# A helical minibinder on a bacterial protein-glutamate O-methyltransferase

The surface covered on this bacterial protein-glutamate O-methyltransferase is mostly helical, with a loop at one edge. It mixes exposed leucine, isoleucine, methionine and proline side chains with polar groups and arginines. An 82-residue minibinder lays two helices across it.

Target sequence: MHEKLHTDRRQSGVKSSGMTSREFSLFSQLIESTTGIRMPESKKLMLESRLKKRLRHHSKSSFREYYDYLISPEGMRNELVSMIDAVTTNKTDFFREAAHFTYLTESVLPSLPEIEIQNSVRVWSAGCSSGEEPYTLAMTLSEYARNCQGFRFSILATDICTDVLKNAKLGIYEEEKIAPIPYELKKRYLLRSKDKSREVVRICPELRSAVTFRRLNFMDDTFEIGTPLRIIFCRNVLIYFDRPTQEILLNKFCRHLLPGGYLFLGHSETLNGLDVPLVQVSSTIYRKPA

Starting binder: MTEPEIVQEAIDEIEEIRGKLIKLLVDYRNVLSDEEMNKLASIYRKIVDETIELLDALDEMYAFFYRYNKRHGLPTGEDFED

Co-folded model of the target and the binder:
């Protein structure tokens, strides 16, 4: 809901230290366009605090001056990612871009040949961070399996950062972090800490065993990931690479994807201008021709 | 829909349009040359300036209809009062 402050929303500029509502909208839109992360108005003070450090680093005297730098060629090349890193301390969430998981269960999984179901469906969470994405996949696929006799799956989850993978494998999260998970899924797949003073939950052993965590650097010449995959999630990671590198990476992903397999990208990521043998089937969702 | 709500809808639509346009700069930042990006960024900065002026005017229109409706005992669409 838009705020009530109709006339009070006039742009005052950054005279003392305040970010105007107009400036907040500009940065919020840039962040969402780059990452898919929606920055709610409640985060305005946090955003302001984080951006002030970047303003000082580049000797900018106002938020608008810094914004204009960000959208320049030099800013887009050299500062955009740094700005994103500075403001996005919650890099991933359970059920981030939830429409992807709906498309998976309503369109992708029902279309699979029975022979491939018999061979277990392999899914890759590429750039899995602290594990929210692969465990969201595990919950989603487990729910599908409850209504599809014989459906089996396994999830490969990779990231370059070994420390984040150790934490992801433990599957322990603060209670506030699991808020996006639907209630029935929390009941079915999460365990509560026996120590009531700790407000943490743990992914159940069955889901943890469905996910294999491995370190993988996208810049390696080859990926050692075993047999071909049906589904690849590579969301909100391509923003860290230039377009020629993105093309190389996406073509490597295609070589590991079964014919008719699917690639899911983040909300703000696109194949436009890239030579990759994938066909768009929905917003940010692509399929390898059979 | 009340008059203030009609104006608020226009405000929201302009914000949405600008969000779509910045996405073009982001998506093409590694495709276009520095000269092309500079030109595009210059055009977009003008759009930012123009939309800010428009939004300021729409805020004035919102305030006009809010006060008019309140003075005449008509619905304002707001959950709060001054």
């Amino acid at each position: 809901m838009h705020e009530k402050l109709h006339t009070d929303r006039r742009q005052s500029g950054v005279k003392s230290s305040g970010m105007t509502s107009r400036e907040f909208s500009l940065f919020s839109q840039l962040i969402e366009s780059t990452t898919g992360i929606r920055m709610p108005e409640s985060k305005k003070l946090m955003l302001e605090s984080r951006l002030k450090k970047r303003l000082r680093h580049h000797s900018k005297s106002s938020f608008r001056e810094y914004y204009d730098y960000l959208i320049s060629p030099e800013g887009m090349r050299n500062e955009l990612v740094s700005m994103i890193d500075a403001v996005t301390t919650n890099k991933t969430d359970f059920f981030r871009e939830a429409a992807h998981f709906t498309y998976l269960t309503e369109s992708v999984l029902p279309s699979l040949p029975e022979i491939e179901i018999q061979n277990s469906v392999r899914v890759w969470s590429a750039g899995c961070s602290s594990g929210e994405e692969p465990y969201t996949l595990a919950m989603t696929l487990s729910e599908y399996a409850r209504n599809c006799q014989g459906f089996r799956f396994s999830i490969l989850a990779t990231d370059i950062c070994t420390d984040v993978l150790k934490n992801a494998k433990l599957g322990i999260y603060e209670e506030e972090k699991i808020a996006p998970i639907p209630y029935e899924l929390k009941k079915r797949y999460l365990l509560r800490s026996k120590d009531k003073s700790r407000e943490v939950v743990r992914i159940c052993p069955e889901l943890r065993s469905a996910v294999t965590f491995r370190r993988l650097n996208f810049m390696d010449d080859t990926f050692e990931i075993g047999t071909p995959l049906r589904i690849i999630f590579c969301r909100n990671v391509l923003i860290y690479f230039d377009r020629p590198t993105q093309e190389i990476l996406l073509n490597k992903f295609c070589r590991h994807l079964l014919p008719g397999g699917y690639l899911f990208l983040g909300h703000s990521e696109t194949l436009n201008g890239l030579d990759v043998p994938l066909v768009q089937v929905s917003s940010t969702i692509y399929r390898k021709p059979a | 829909m009340t008059e203030p709500e009609i104006v608020q809808e226009a405000i929201d639509e302009i914000e949405e349009i600008r969000g779509k346009l910045i996405k073009l700069l982001v998506d093409y930042r590694n495709v276009l040359s520095d000269e092309e990006m500079n030109k595009l960024a210059s055009i977009y900065r003008k759009i930012v300036d123009e939309t800010i002026e428009l939004l300021d005017a729409l805020d004035e229109m919102y305030a006009f209809f809010y006060r008019y409706n309140k003075r005449h005992g008509l619905p304002t669409g707001e959950d709060f009062e001054d």

Every structure and effect described here is computed, not measured. Each round alters the parent sequence, meaning the best design up to that point, and is judged against it.

## The middle of helix 2 and the end of helix 1

The first substitution is D49→S, in binder helix 2, where the aspartate forms a salt bridge with target R64. This binder is predicted to be weaker than the parent sequence and is set aside. It cannot be placed reliably on the target, so its contacts are unknown. Serine is short and uncharged, and the lost charge pair is the likely cost.

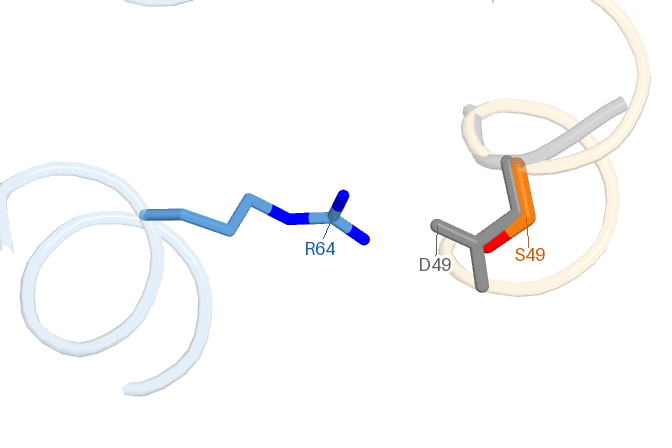
D49→S beside target R64, with the variant laid onto the earlier pose; close-ups show the old side chain in gray, the new in orange and target residues in blue. Throughout, dashed lines are the polar contacts of just the one model drawn; only those that persist from model to model count as bonds in the text.

V31→A trims a valine at the end of binder helix 1 that has no steady contact with the target. The change hurts predicted binding and is dropped. Again no dependable arrangement of the complex emerges, and the contacts offer no explanation.

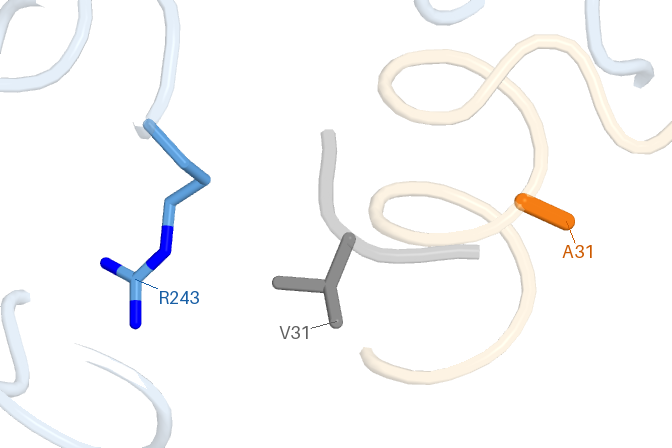
V31→A near target R243, with the variant laid onto the earlier pose.

## The facing surfaces of both helices

The next round combines I22→V/T51→S. Binder I22, in helix 1, rests against target Q29 and L30, while T51, in helix 2, has no lasting partner on the target. With this pair, predicted affinity increases, and the variant becomes the parent sequence. V22 keeps the isoleucine's contacts and S51 makes none. A smaller side chain may seat more comfortably, but neither substitution can be credited separately.

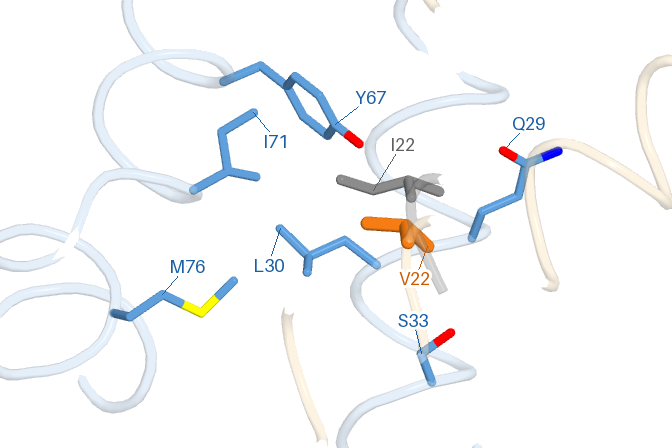
I22→V among target Q29, L30, S33, Y67, I71 and M76.

V22→Y/N38→Y replaces the binder valine lying against target Q29 and L30 and the helix 2 asparagine lying against target P73. Given these substitutions, expected binding is greatly diminished, and both are discarded. The variant has no trustworthy placement. Bulky rings could hold the helices off the target, though this round cannot apportion the blame.

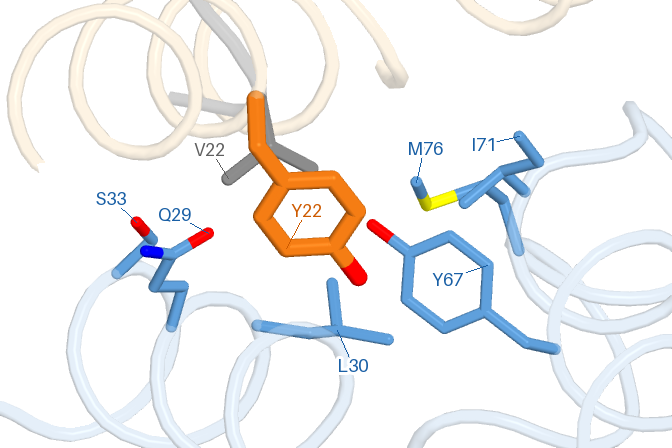
V22→Y laid onto the earlier pose, with target Q29, L30, S33, Y67, I71 and M76.

D49→S is now made in the parent sequence carrying V22 and S51, where the aspartate still pairs with target R64. Swapping in serine is predicted to leave a weaker binder, so D49 stays. The placement is once more uncertain. The same result in both backgrounds supports the inference that this salt bridge helps anchor helix 2.

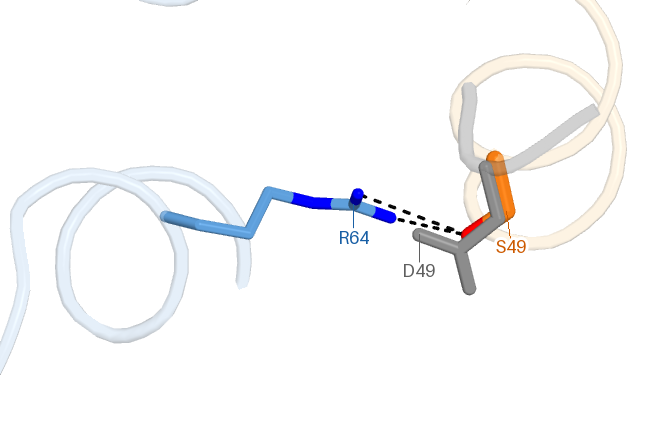
D49→S next to target R64.

## The target loop and the rim of the interface

N30→F alters a residue near the end of binder helix 1. The asparagine touches target D242 in the starting design but has no steady contact in the current parent sequence. For predicted binding, the substitution is highly beneficial, and it is carried forward. F30 lies against target R77, D242 and R243. Binder L25 and V26 reach target M76, and the backbone of binder R29 hydrogen-bonds to target R77. Meanwhile, binder E15 loses a hydrogen bond to target Q29, and V26 leaves target S33. The ring probably covers surface at the loop that asparagine leaves exposed.

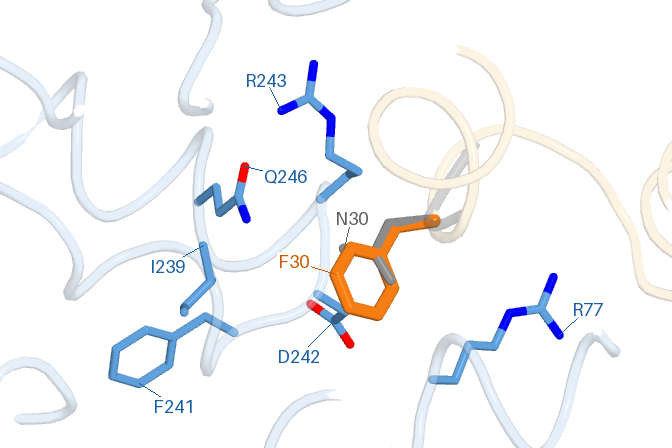
N30→F with target R77, I239, F241, D242, R243 and Q246, the old binder laid onto the new pose.

E53→K reverses a charge on binder helix 2, at a position with no steady target contact. The lysine variant is a stronger predicted binder and becomes the parent sequence. K53 makes no contact either, and the newly gained links to target M76 and R77 from binder L25, V26 and R29 disappear. The contacts do not explain the gain, which might reflect charge interactions within the binder.

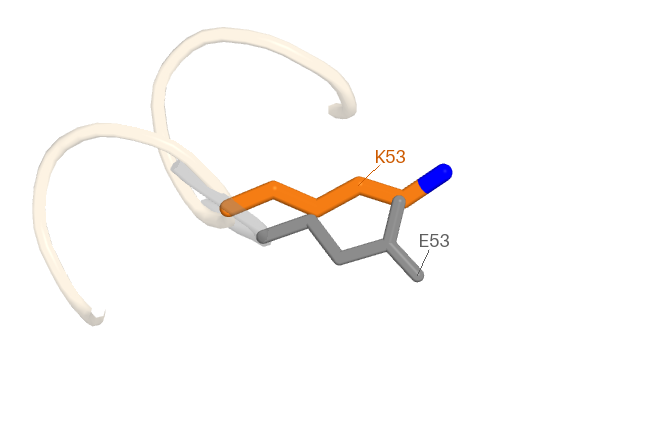
E53→K, with no target residue close enough to be drawn.

## Around target Q29, P73 and the neighboring loop

In R18→V/M37→S, the binder's helix 1 arginine lies along target L26 and hydrogen-bonds to Q29, while its helix 2 methionine touches target P73. The change badly hurts predicted binding and is not kept. S37 still meets P73, but V18 has no steady contact. The binder shifts, losing the backbone hydrogen bond from its E15 to target Q29 and the contact of its R29 with target L80. Valine lacks arginine's reach and polar tip, a plausible cause, although the serine may share responsibility.

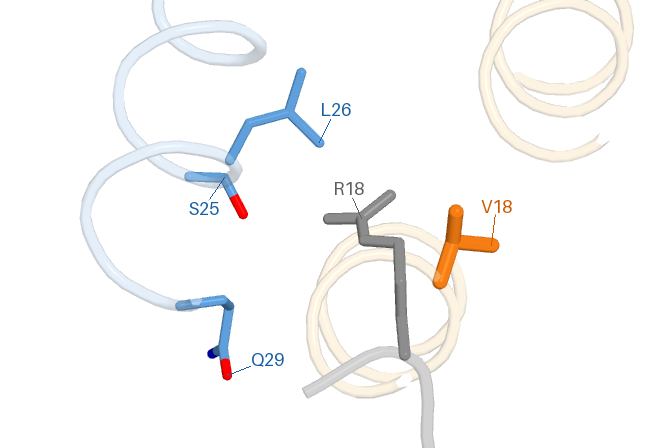
R18→V beside target S25, L26 and Q29.

D34→N neutralizes a binder aspartate early in helix 2 that rests on target P73 and forms a salt bridge with R77. With asparagine here, predicted affinity falls steeply, so the parent sequence stands. N34 hydrogen-bonds to R77 but no longer sits against P73. Binder L25, V26 and R29 gain contacts around target M76 and R77, while binder V22 and V48 lose target Q29 and R64, respectively. A neutral hydrogen bond appears to be a poor replacement for the charge pair.

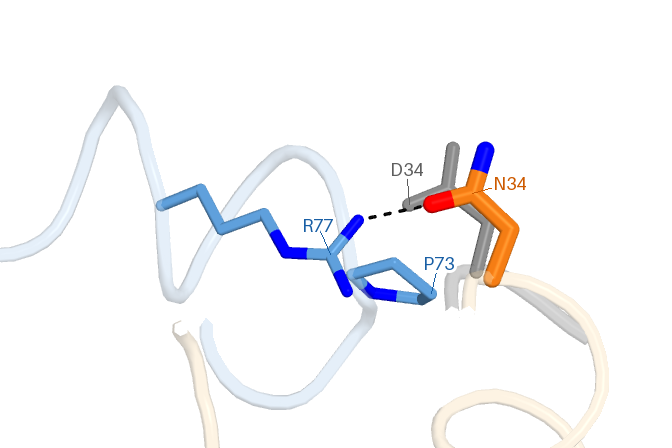
D34→N with target P73 and R77, the old binder laid onto the new pose.

F30→N restores the original residue in place of the binder phenylalanine, which in this parent sequence leans on target F241. Given the reversion, expected binding is much diminished, and F30 is retained. N30 only grazes target R243, and new contacts from binder M37 and R45 to target M76 and I71 do not compensate. Together with the forward substitution, this suggests that covering the loop matters, even though the ring's exact partners vary between models.

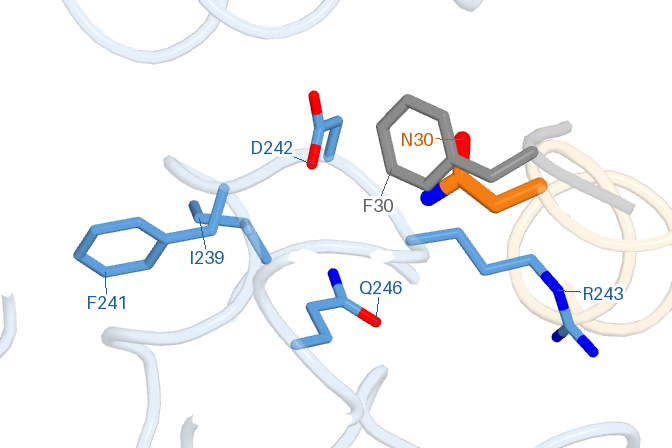
F30→N beside target I239, F241, D242, R243 and Q246.

V31→T revisits the binder valine that has no steady target contact. Swapping in threonine leaves a binder predicted to be about equally good, and the parent sequence is unchanged. T31 brushes target N272, binder Q8 gains a hydrogen bond to target H6, and binder R29 loses target L80. Threonine shares valine's branched shape and alanine does not, so local shape may matter here more than polarity.

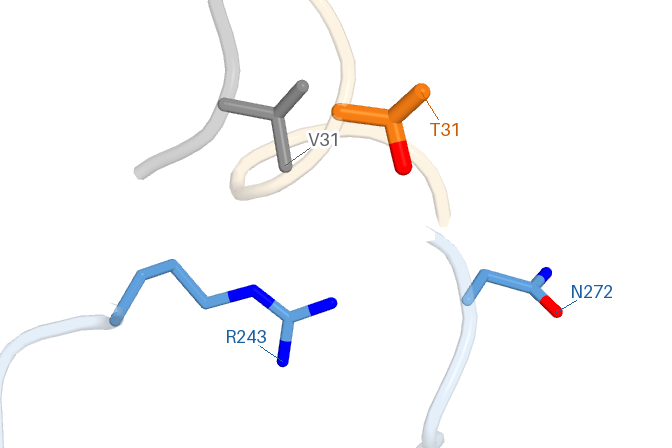
V31→T near target R243 and N272.

D34→I puts a hydrophobic side chain where the binder aspartate meets target P73 and pairs with R77. For predicted binding it is detrimental, and it is dropped. I34 keeps the proline contact but cannot form the salt bridge. As with asparagine, the binder gains contacts at target M76 and loses others at Q29 and R64. Both replacements point to a need for negative charge, and the retained packing may explain why isoleucine costs less.

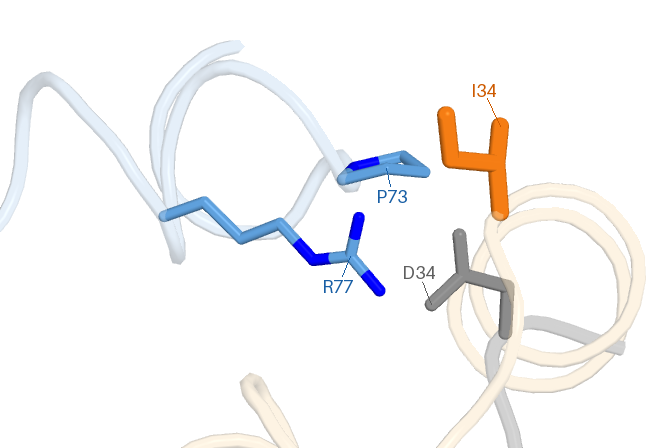
D34→I with target P73 and R77.

N38→Y is now made alone, at the binder asparagine that touches target P73. This binder is predicted to be weaker than the parent sequence, which keeps N38. Y38 still lies against the proline, so the contacts do not account for the loss. The larger penalty for the earlier tyrosine pair hints that Y22 adds a cost, although the backgrounds differ.

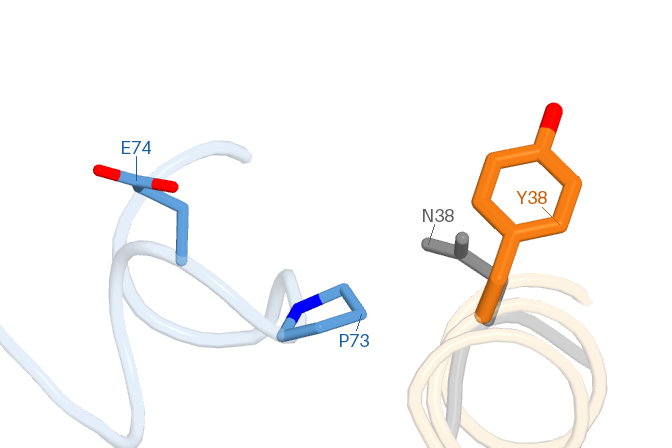
N38→Y beside target P73 and E74.

## Binder helix 1 and the patch at target R22

D27→H/D56→N removes a pair of binder carboxylates. D27, in helix 1, has no steady target contact, whereas D56, in helix 2, forms a salt bridge with target R22. The change hurts predicted binding, and neither substitution is kept. H27 makes no contact, N56 only skims target R10 and R22, and binder E15 takes up a salt bridge with R22. Losing the charge at 56 is the likelier cause, but an effect of H27 cannot be excluded.

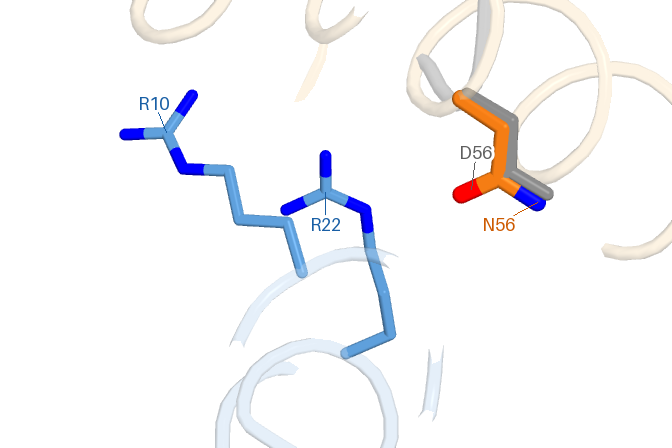
D56→N with target R10 and R22, the old binder laid onto the new pose.

D56→H replaces that same binder partner of target R22 on its own. With histidine here, predicted affinity drops sharply, and the aspartate stays. H56 finds no steady contact and the binder moves. Its V26 and R29 gain interactions with target M76, but its V22, R29 and V48 lose target Q29, L80 and R64, respectively. Neither histidine nor asparagine supplies a negative charge, which suggests that the salt bridge helps hold the binder in register.

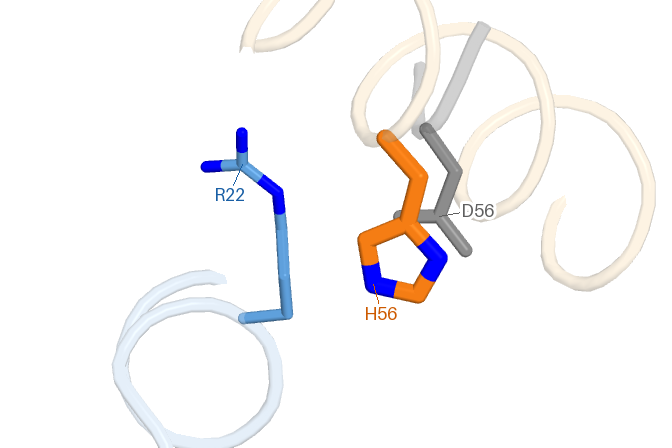
D56→H next to target R22.

## The interface as a whole

The best design carries I22→V/N30→F/T51→S/E53→K. Its predicted binding is far better than that of the starting binder, and its interface is modelled with confidence.

Final binder: MTEPEIVQEAIDEIEEIRGKLVKLLVDYRFVLSDEEMNKLASIYRKIVDESIKLLDALDEMYAFFYRYNKRHGLPTGEDFED

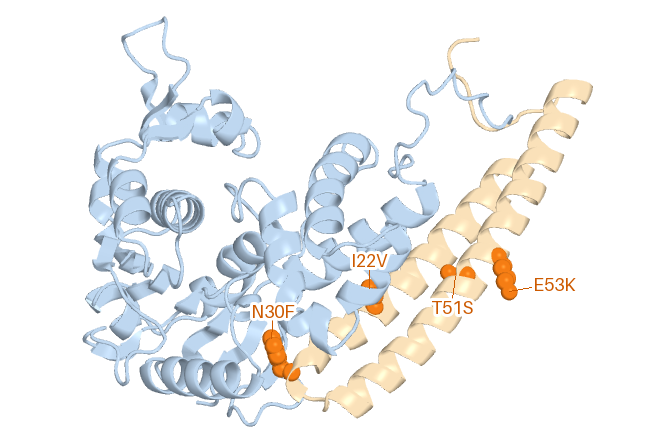
The final complex, with the target in pale blue, the binder in pale orange and the side chains that differ from the start as orange spheres.

The predictions favor acidic side chains on binder helix 2 opposite the target's arginines: D34 for R77, D49 for R64 and D56 for R22, which also pairs with the untested binder D59. They also favor a large nonpolar ring at binder position 30, against the target loop around F241, the largest gain traced to a single substitution.

Between these anchors, the modelled interface suits a compact aliphatic residue at binder 22, against target Q29 and L30. It also suits keeping binder R18 along target L26 and Q29, and binder M37 at target P73, though the evidence for these positions comes from paired substitutions. Away from steady contact, the predictions favor a branched residue at binder 31 and lysine at 53, and accept serine at 51.

They disfavor neutralizing binder 34, 49 or 56, returning 30 to asparagine, shrinking 31 to alanine, and placing tyrosine at 38, with or without another at 22. Extra contacts with target M76 are a poor guide, since they accompany both gains and losses in predicted binding.